Biochemist: The target is a HalOD1 output domain-containing protein from Halomicrobium, possibly just one domain of it, and the binder is an antibody Fv.

Target sequence: MGDDTVVQRVIEALAEADGVDPLELDRPLYEAIETDALEALAEHDGEWALQFTVDGHVVAVDGGDEVTVEVA

Starting heavy and light chains: VH: EVKLEESGGGLVQPGGSMKLSCVASGFVFKEYDMNWVRQSPEKGLEWVAEIENINENYGTHYAESVKGRFTISRDDSKSSVYLQMNNLRPEDTGIYYCTRFFAAILRYWGQGTLVTVSA VL: DIVLTQSPASLAVSLGQRATISCRASESVLDDGINYLNWFQQKPGQPPKLLIYSASNLNSGVPARFSGSGSGTDFSLNIHPMEEDDIAMYFCQQSLVYPYTFGGGTKLEIK

Predicted structure:
């Protein structure tokens, strides 16, 4: 598992929003979305967008020239 | 990095017209609702209009004070949102911000463009 | 329309002390467990900057000395400890119903 993966970025963004240790968020994320599929999508060269909910937050992931993550 | 840049402001006489533009980058534009918010010393921050994303069939919403005079539109191929302002009044004077809406949050704002409606 | 009333209109706080700004909504902004109440900071010549969303969630990159609390109709923004960088206008804002509305603002200064 590489550093700066999209899954890691989602976990860190959720942790920042809630003020908790990122290590406590792995399981909630795996229960909300298929993380292997998200990683595969992040390697796609085309433009794409994905939105999902986890742990009371809405997560938006936008793909293209670079992948961006936003938590609300 | 999300960027929003407004343009088209300036001086206009009452009864006149003006069109504002906002160019966006750093996100998949068609998937997000876009809004105009204005600011004046007299009325503070005031939401003006919203245009919804492609998945909501580009629905529009307006503040009552501008309904019938202003039209919000977007061109997703240009990552741009517009505000056509007709029959302008002095109380429309202010700084107009383009903002991106997501999950009930106006998170990203442009620097604003000044509109002055004065004789 | 949901009217947001901020108090005080102006506040001076000594460095290192706590600043508390209140926002009262004329109708509840709570829906399905979420408070649709956000807080913005604005410095001269700049657009509003999001600090807190959904009453109490800290926006990315915002210092932990900012915090939000409240539910329904009564909300507070707290800044502790107060720093010079916090001199600004502060606005609450609701996104539950159209028209989206903003509070009248609170000017925060160093005493």
């Amino acid at each position: 598992m590489g550093d700066d993966t999209v899954v890691q970025r989602v976990i860190e963004a959720l942790a920042e929003a809630d003020g908790v240790d990122p290590l406590e968020l792995d399981r909630p994320l795996y229960e909300a979305i298929e993380t292997d599929a998200l990683e595969a999508l992040a390697e796609h060269d085309g433009e794409w967008a994905l939105q999902f909910t986890v742990d009371g937050h809405v997560v938006a992931v936008d793909g293209g020239d670079e992948v961006t993550v936003e938590v609300a | 990095e999300v960027k929003l840049e407004e343009s088209g402001g300036g001086l206009v006489q009452p009864g006149g017209s003006m069109k504002l533009s906002c160019v966006a980058s750093g996100f998949v534009f068609k998937e997000y609702d876009m809004n105009w918010v204005r600011q004046s010393p007299e009325k503070g921050l005031e939401w003006v209009a919203e245009i919804e994303n492609i998945n909501e069939n580009y629905g529009t919403h307006y503040a009552e004070s501008v309904k019938g005079r202003f039209t919000i539109s977007r061109d997703d191929s240009k990552s741009s949102v517009y505000l056509q302002m007709n029959n302008l009044r002095p109380e429309d004077t202010g700084i107009y911000y383009c903002t991106r809406f997501f999950a009930a949050i106006l998170r990203y704002w442009g620097q604003g463009t000044l509109v002055t409606v004065s004789a | 329309d949901i009217v947001l009333t901020q108090s005080p209109a102006s506040l001076a706080v000594s460095l290192g002390q706590r600043a508390t700004i209140s926002c009262r909504a004329s109708e509840s902004v709570l829906d399905d467990g979420i408070n649709y109440l956000n807080w913005f900071q604005q410095k001269p010549g700049q657009p509003p900057k999001l600090l807190i969303y959904s009453a109490s969630n800290l926006n990315s990159g915002v210092p932990a000395r900012f915090s939000g609390s409240g539910s329904g109709t009564d909300f507070s923004l707290n800044i502790h400890p107060m720093e010079e960088d916090d001199i600004a206008m502060y606005f609450c804002q609701q996104s539950l119903v159209y028209p989206y509305t903003f509070g009248g603002g609170t000017k925060l200064e160093i005493k």

What is the site like?

Structural biologist: It is acidic, with small hydrophobic patches. The target's strands present Ala49, Gln51, Val58, Ala60, Asp62 and Glu70, its chain ends at Ala72, and a helical stretch supplies Glu16, Ala17 and Asp18. All the structures and binding outcomes we discuss are computed, not measured.

Biochemist: How does the starting antibody sit there?

Structural biologist: Numbering runs sequentially along each chain, and I call every antibody residue heavy or light. In CDR-H3, heavy Phe102 lies against the strands, while heavy Arg100 and Arg107 form salt bridges with target Glu70. CDR-H1 meets target Asp62, and CDR-L2 reaches target Glu16. This design is our first incumbent, the one each mutant is made from and compared with until something beats it.

Biochemist: What does changing heavy Phe102 to Asn do to binding?

Structural biologist: Predicted binding becomes much weaker. The phenyl ring rests on target Gln51, Val58, Ala60 and Ala72, whereas the mutant cannot be placed on the target with confidence. A short, polar amide is probably a poor cover for this largely nonpolar patch. The incumbent stays.

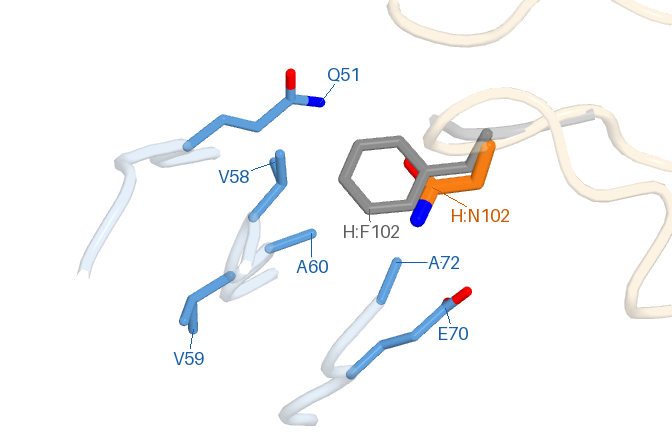
Heavy Phe102 to Asn, overlaid on the incumbent's pose, with the old side chain gray, the new one orange and target residues including Gln51, Val58, Ala60 and Ala72 blue. Each close-up shows one of several predicted models, with close polar atoms joined by dashes; the discussion ignores those that don't recur across predictions.

Biochemist: Is the mutant with heavy Gly26 to Asn, heavy Val28 to Lys and heavy Arg107 to Ile a gain or a loss?

Structural biologist: A large predicted loss, so we drop it. In the incumbent, heavy Gly26 only grazes target Thr68, but heavy Val28 nestles against target Glu47, Ala49 and Asp62. Heavy Arg107 pairs with target Glu70 and hydrogen-bonds to the Val71 backbone. The mutant has no reliable pose. Losing the salt bridge or disturbing the valine's fit could each hurt, and I cannot separate them here.

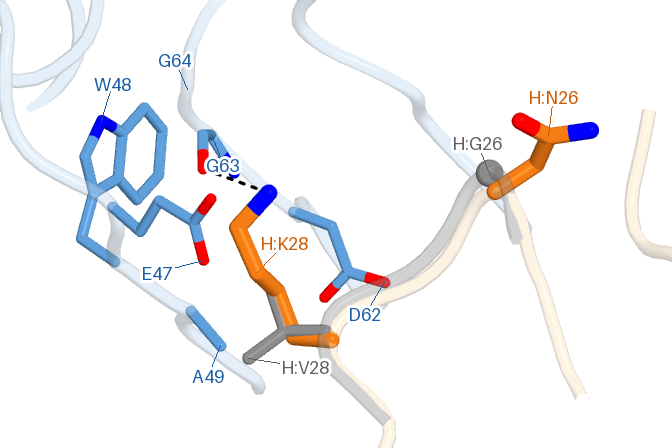
Heavy Val28 to Lys and heavy Gly26 to Asn, near target Glu47, Trp48, Ala49 and Asp62.

Biochemist: Heavy Phe27 to Asn, heavy Phe102 to Trp and light Asn57 to Arg: keep or toss?

Structural biologist: Keep; predicted binding improves, and this becomes the incumbent. Heavy Phe27 hardly reaches target Asp62, while Asn lies against Asp62 and Gly63 and hydrogen-bonds to the backbones of Asp62 and Glu66. Heavy Trp102 retains the phenyl ring's partners, spreads onto target Val59, Glu70 and Val71, and hydrogen-bonds to Gln51. An indole offers both a wider face and an NH donor.

Light Asn57 only skims the target, whereas Arg forms a salt bridge with target Asp18, leans on His57, and hydrogen-bonds to that histidine and to the backbones of Gly56 and Ala72. Elsewhere, light Leu58 gains a backbone hydrogen bond with target Ala17, and heavy Val28 loses its own to target Asp62. All three changes look useful, but none can claim the improvement alone.

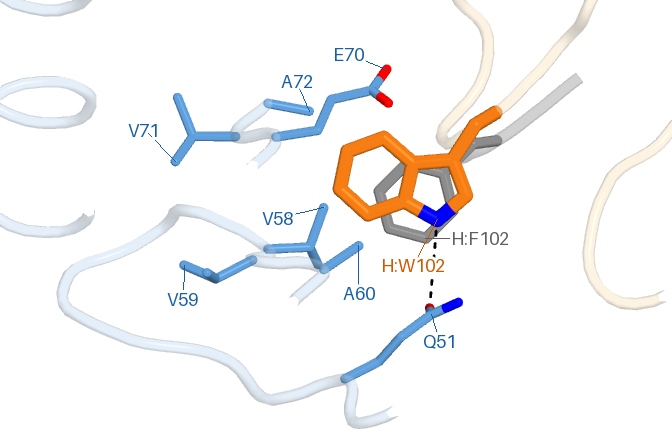
Heavy Phe102 to Trp, among target Gln51, Val58, Val59, Ala60, Glu70, Val71 and Ala72.

Biochemist: What follows from heavy Arg107 to Tyr, light Tyr53 to Trp and light Ser60 to Tyr?

Structural biologist: Modelled binding becomes far weaker, and the incumbent stands. The original residues supply, respectively, a salt bridge to target Glu70, packing against Ala72 and a hydrogen bond to Glu16. No trustworthy pose emerges for the mutant. The lost charge may matter, as may crowding by the new rings.

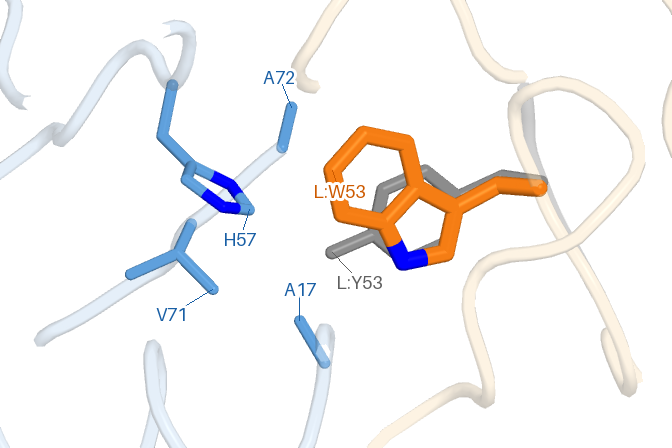
Light Tyr53 to Trp, overlaid on the incumbent's pose, with target Ala17, His57, Val71 and Ala72.

Biochemist: In your view, is heavy Glu31 to Phe a gain or a loss?

Structural biologist: Seemingly neither; the prediction is a wash. The glutamate scarcely meets target Ala49, while the ring settles against it, and light Tyr53 picks up a hydrogen bond to the target's Val71 backbone. Added contacts do not always bring an advantage, and the change is not carried forward.

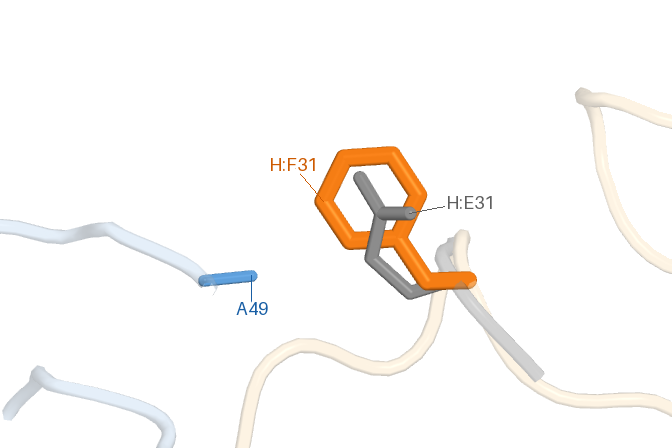
Heavy Glu31 to Phe, beside target Ala49.

Biochemist: Keep or toss heavy Arg107 to Glu?

Structural biologist: Toss; predicted binding worsens sharply. The arginine lies along target Glu70, pairs with its charge and hydrogen-bonds to the Val71 backbone. The mutant's placement is uncertain, but putting a carboxylate beside target Glu70 would likely turn attraction into repulsion.

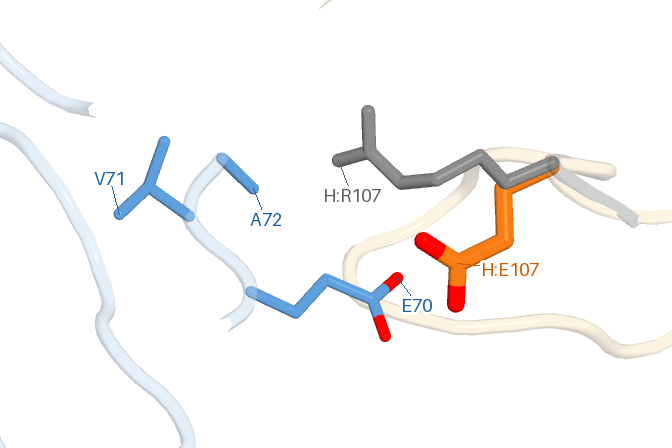
Heavy Arg107 to Glu, overlaid on the incumbent's pose, with target Glu70, Val71 and Ala72.

Biochemist: What consequence does heavy Arg100 to Asn have?

Structural biologist: Binding is expected to become much weaker, so the arginine stays. It too forms a salt bridge with target Glu70, which a short, neutral asparagine cannot do, and the mutant yields no dependable complex. I infer that heavy Arg107 alone is not enough at this acidic spot.

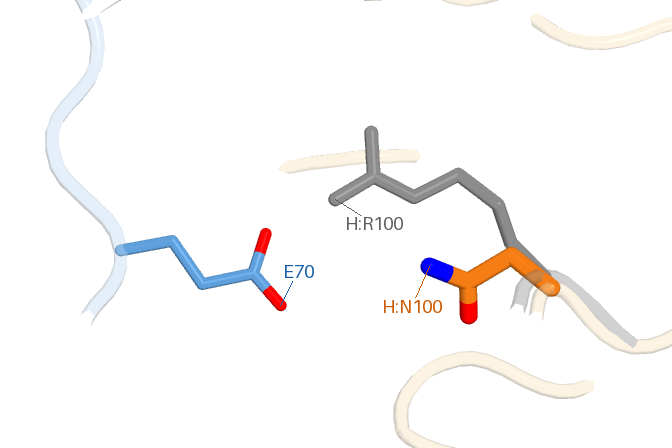
Heavy Arg100 to Asn, overlaid on the incumbent's pose, with target Glu70.

Biochemist: Would you call heavy Trp102 to Val a gain or a loss?

Structural biologist: A large computed loss, and we retain the tryptophan. Its indole spans target Val58 to Ala60 and Glu70 to Ala72, and hydrogen-bonds to Gln51. With valine, the antibody has no convincing placement. Being hydrophobic is apparently insufficient, since valine is probably too small to cover the patch.

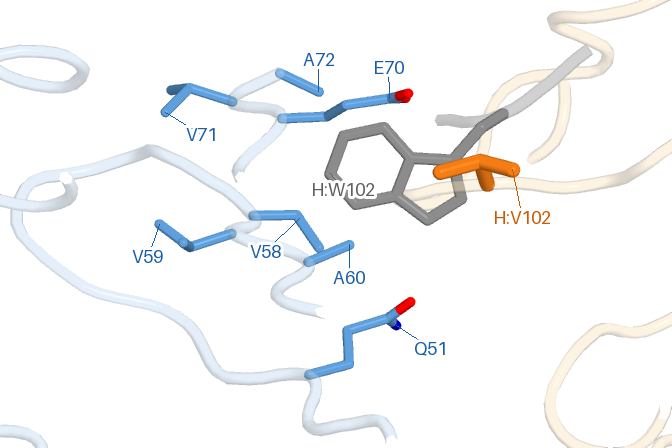
Heavy Trp102 to Val, with target Gln51, Val58 to Ala60 and Glu70 to Ala72.

Biochemist: Heavy Trp102 to Phe, heavy Arg107 to Lys and light Tyr53 to Phe: keep or toss?

Structural biologist: Toss; modelled binding is far worse. There is no reliable pose, so I can only reason from what is removed. Heavy 102 loses the donor for target Gln51. Heavy 107 keeps its charge but loses the guanidinium group near target Glu70 and Val71, and light 53, against target Ala72, loses its hydroxyl. Changes that look conservative can be costly, though the blame here is unresolved.

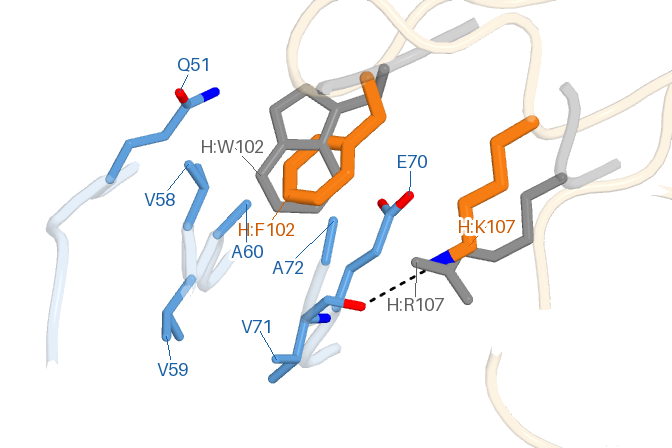
Heavy Trp102 to Phe and heavy Arg107 to Lys, near target Gln51, Val58, Ala60, Glu70 and Val71.

Biochemist: How does heavy Asn27 to Ser affect binding?

Structural biologist: Predicted binding is about unchanged. Serine gives up the hydrogen bonds to the backbones of target Asp62 and Glu66 and merely brushes Asp62. Meanwhile, heavy Val28 regains its backbone hydrogen bond to that aspartate, which may compensate. The incumbent keeps its asparagine, although it seems dispensable.

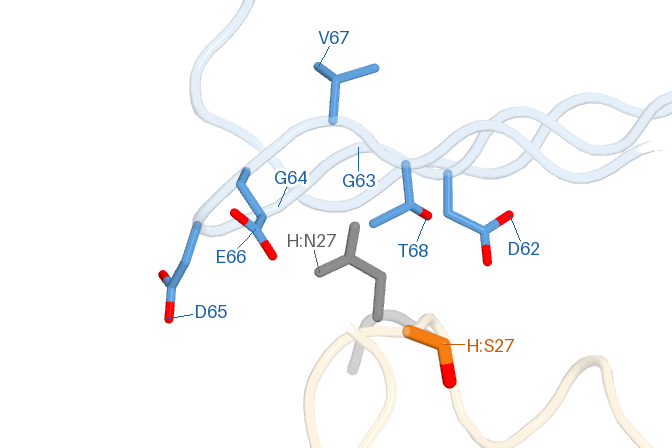
Heavy Asn27 to Ser, alongside the target stretch from Asp62 to Thr68.

Biochemist: Is heavy Val28 to Leu a gain or a loss?

Structural biologist: A large loss in the prediction, so valine stays. Leucine still meets target Glu47, Ala49 and Asp62, and adds Trp48. However, heavy Asn27 trades its hydrogen bond to the target's Asp62 backbone for one to the Gly63 backbone, and loses its packing on Gly63. Heavy Trp102 also loses its hydrogen bond to target Gln51. The longer side chain may be nudging the heavy loops out of position.

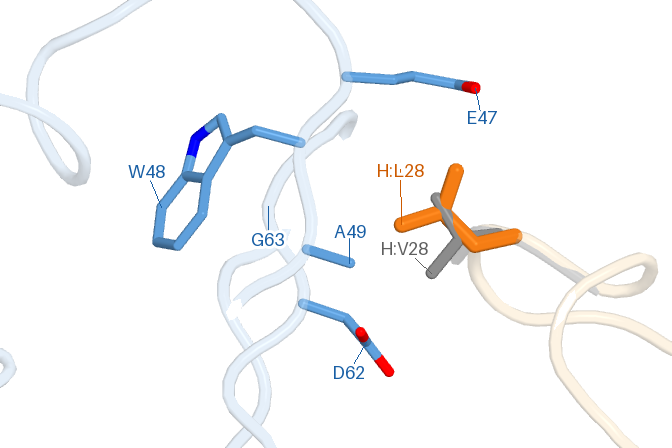
Heavy Val28 to Leu, with target Glu47, Trp48, Ala49, Asp62 and Gly63.

Biochemist: Do we keep or toss heavy Trp102 to Phe with heavy Arg107 to Asn and light Tyr53 to Arg?

Structural biologist: Toss; computed binding worsens greatly. The changes remove the indole that bonds to target Gln51, a positive partner for Glu70 and the ring resting on Ala72. The new arginine evidently does not make up the difference, and without a credible pose I cannot say which change matters most.

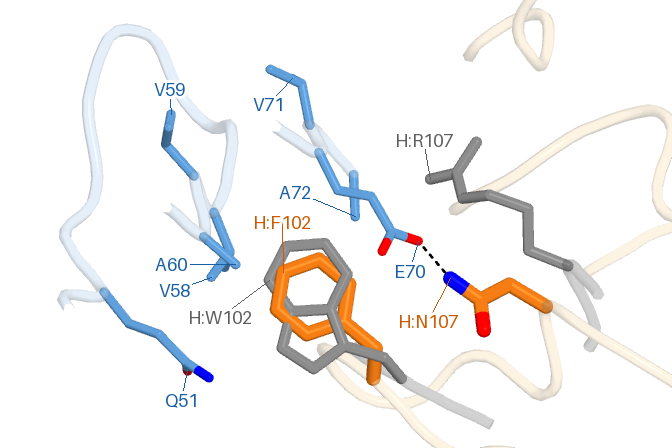
Heavy Trp102 to Phe and heavy Arg107 to Asn, near target Gln51, Val58, Ala60, Glu70 and Ala72.

Biochemist: What does heavy Glu31 to Met do to binding?

Structural biologist: Predicted binding becomes stronger, making this the incumbent. Methionine packs against target Ala49, which glutamate hardly reaches. Phenylalanine also makes that contact and removes the negative charge, without benefit, so the contacts alone do not explain the gain. Perhaps the flexible methionine fits more comfortably than a rigid ring.

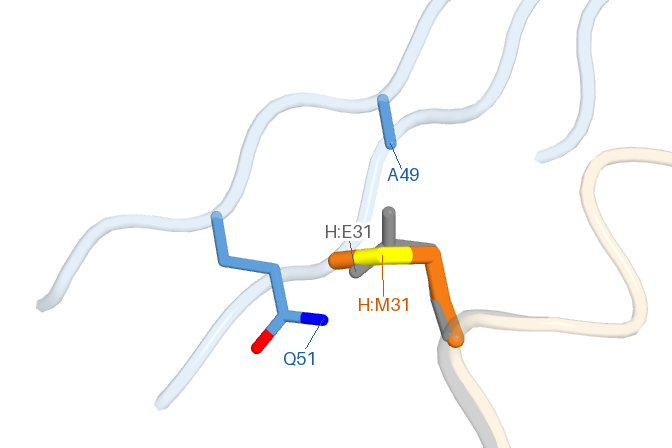
Heavy Glu31 to Met, beside target Ala49 and Gln51.

Biochemist: Do you see heavy Tyr108 to Trp as a gain or a loss?

Structural biologist: A large predicted loss, leaving the incumbent in place. The tyrosine lies against target Glu70, the partner of heavy Arg100 and Arg107, and the mutant cannot be positioned with confidence. A bulkier ring may disrupt that cluster.

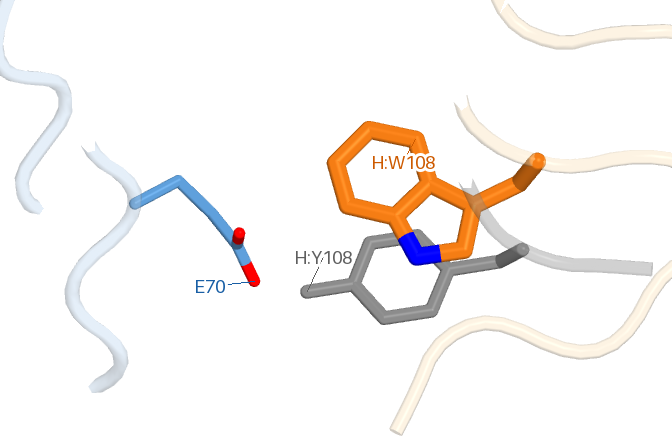
Heavy Tyr108 to Trp, beside target Glu70.

Biochemist: Light Ser60 to Asn: keep or toss?

Structural biologist: Keep; modelled binding improves. Serine hydrogen-bonds to target Glu16. Asparagine preserves that bond, adds one to the target's Ala13 backbone and packs against both residues, while light Leu58 now rests on target Ala17. The amide's extra reach seems to suit the helix.

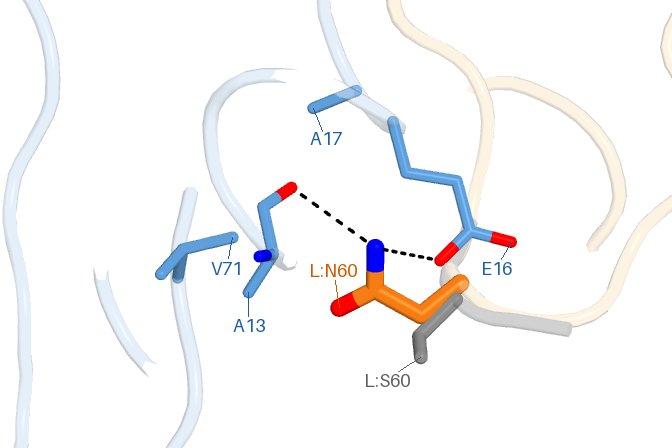
Light Ser60 to Asn, with target Ala13, Glu16, Ala17 and Val71.

Biochemist: Which design is best overall?

Structural biologist: That last mutant, which is predicted to bind far better than the start. It carries heavy Phe27 to Asn, heavy Glu31 to Met, heavy Phe102 to Trp, light Asn57 to Arg and light Ser60 to Asn, and its modelled interface is confident.

Its sequences are: VH: EVKLEESGGGLVQPGGSMKLSCVASGNVFKMYDMNWVRQSPEKGLEWVAEIENINENYGTHYAESVKGRFTISRDDSKSSVYLQMNNLRPEDTGIYYCTRFWAAILRYWGQGTLVTVSA VL: DIVLTQSPASLAVSLGQRATISCRASESVLDDGINYLNWFQQKPGQPPKLLIYSASRLNNGVPARFSGSGSGTDFSLNIHPMEEDDIAMYFCQQSLVYPYTFGGGTKLEIK

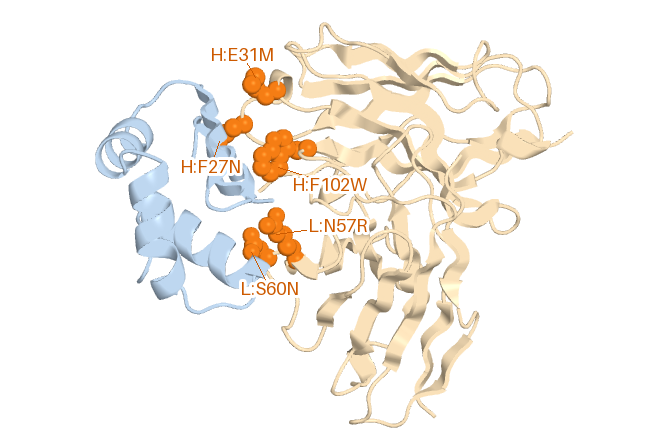
The whole final complex, with the target pale blue, the binder pale orange and side chains that differ from the start as orange spheres.

Biochemist: So what does this target want from a binder?

Structural biologist: The predictions favor a broad aromatic at heavy 102, with Trp in the best design, covering the target's strands and bonding to Gln51. They favor arginines at heavy 100 and 107 around target Glu70, with heavy Tyr108 alongside. Near target Ala49, they prefer compact Val at heavy 28 and flexible Met at heavy 31, while heavy 27 accepts Asn or Ser. At the helix, they favor Asn at light 60. Light Arg57 complements target Asp18, though its benefit is never isolated.

They argue against small side chains at heavy 102, against removing or reversing the positive charges facing target Glu70, and against extra bulk at heavy 28 or 108.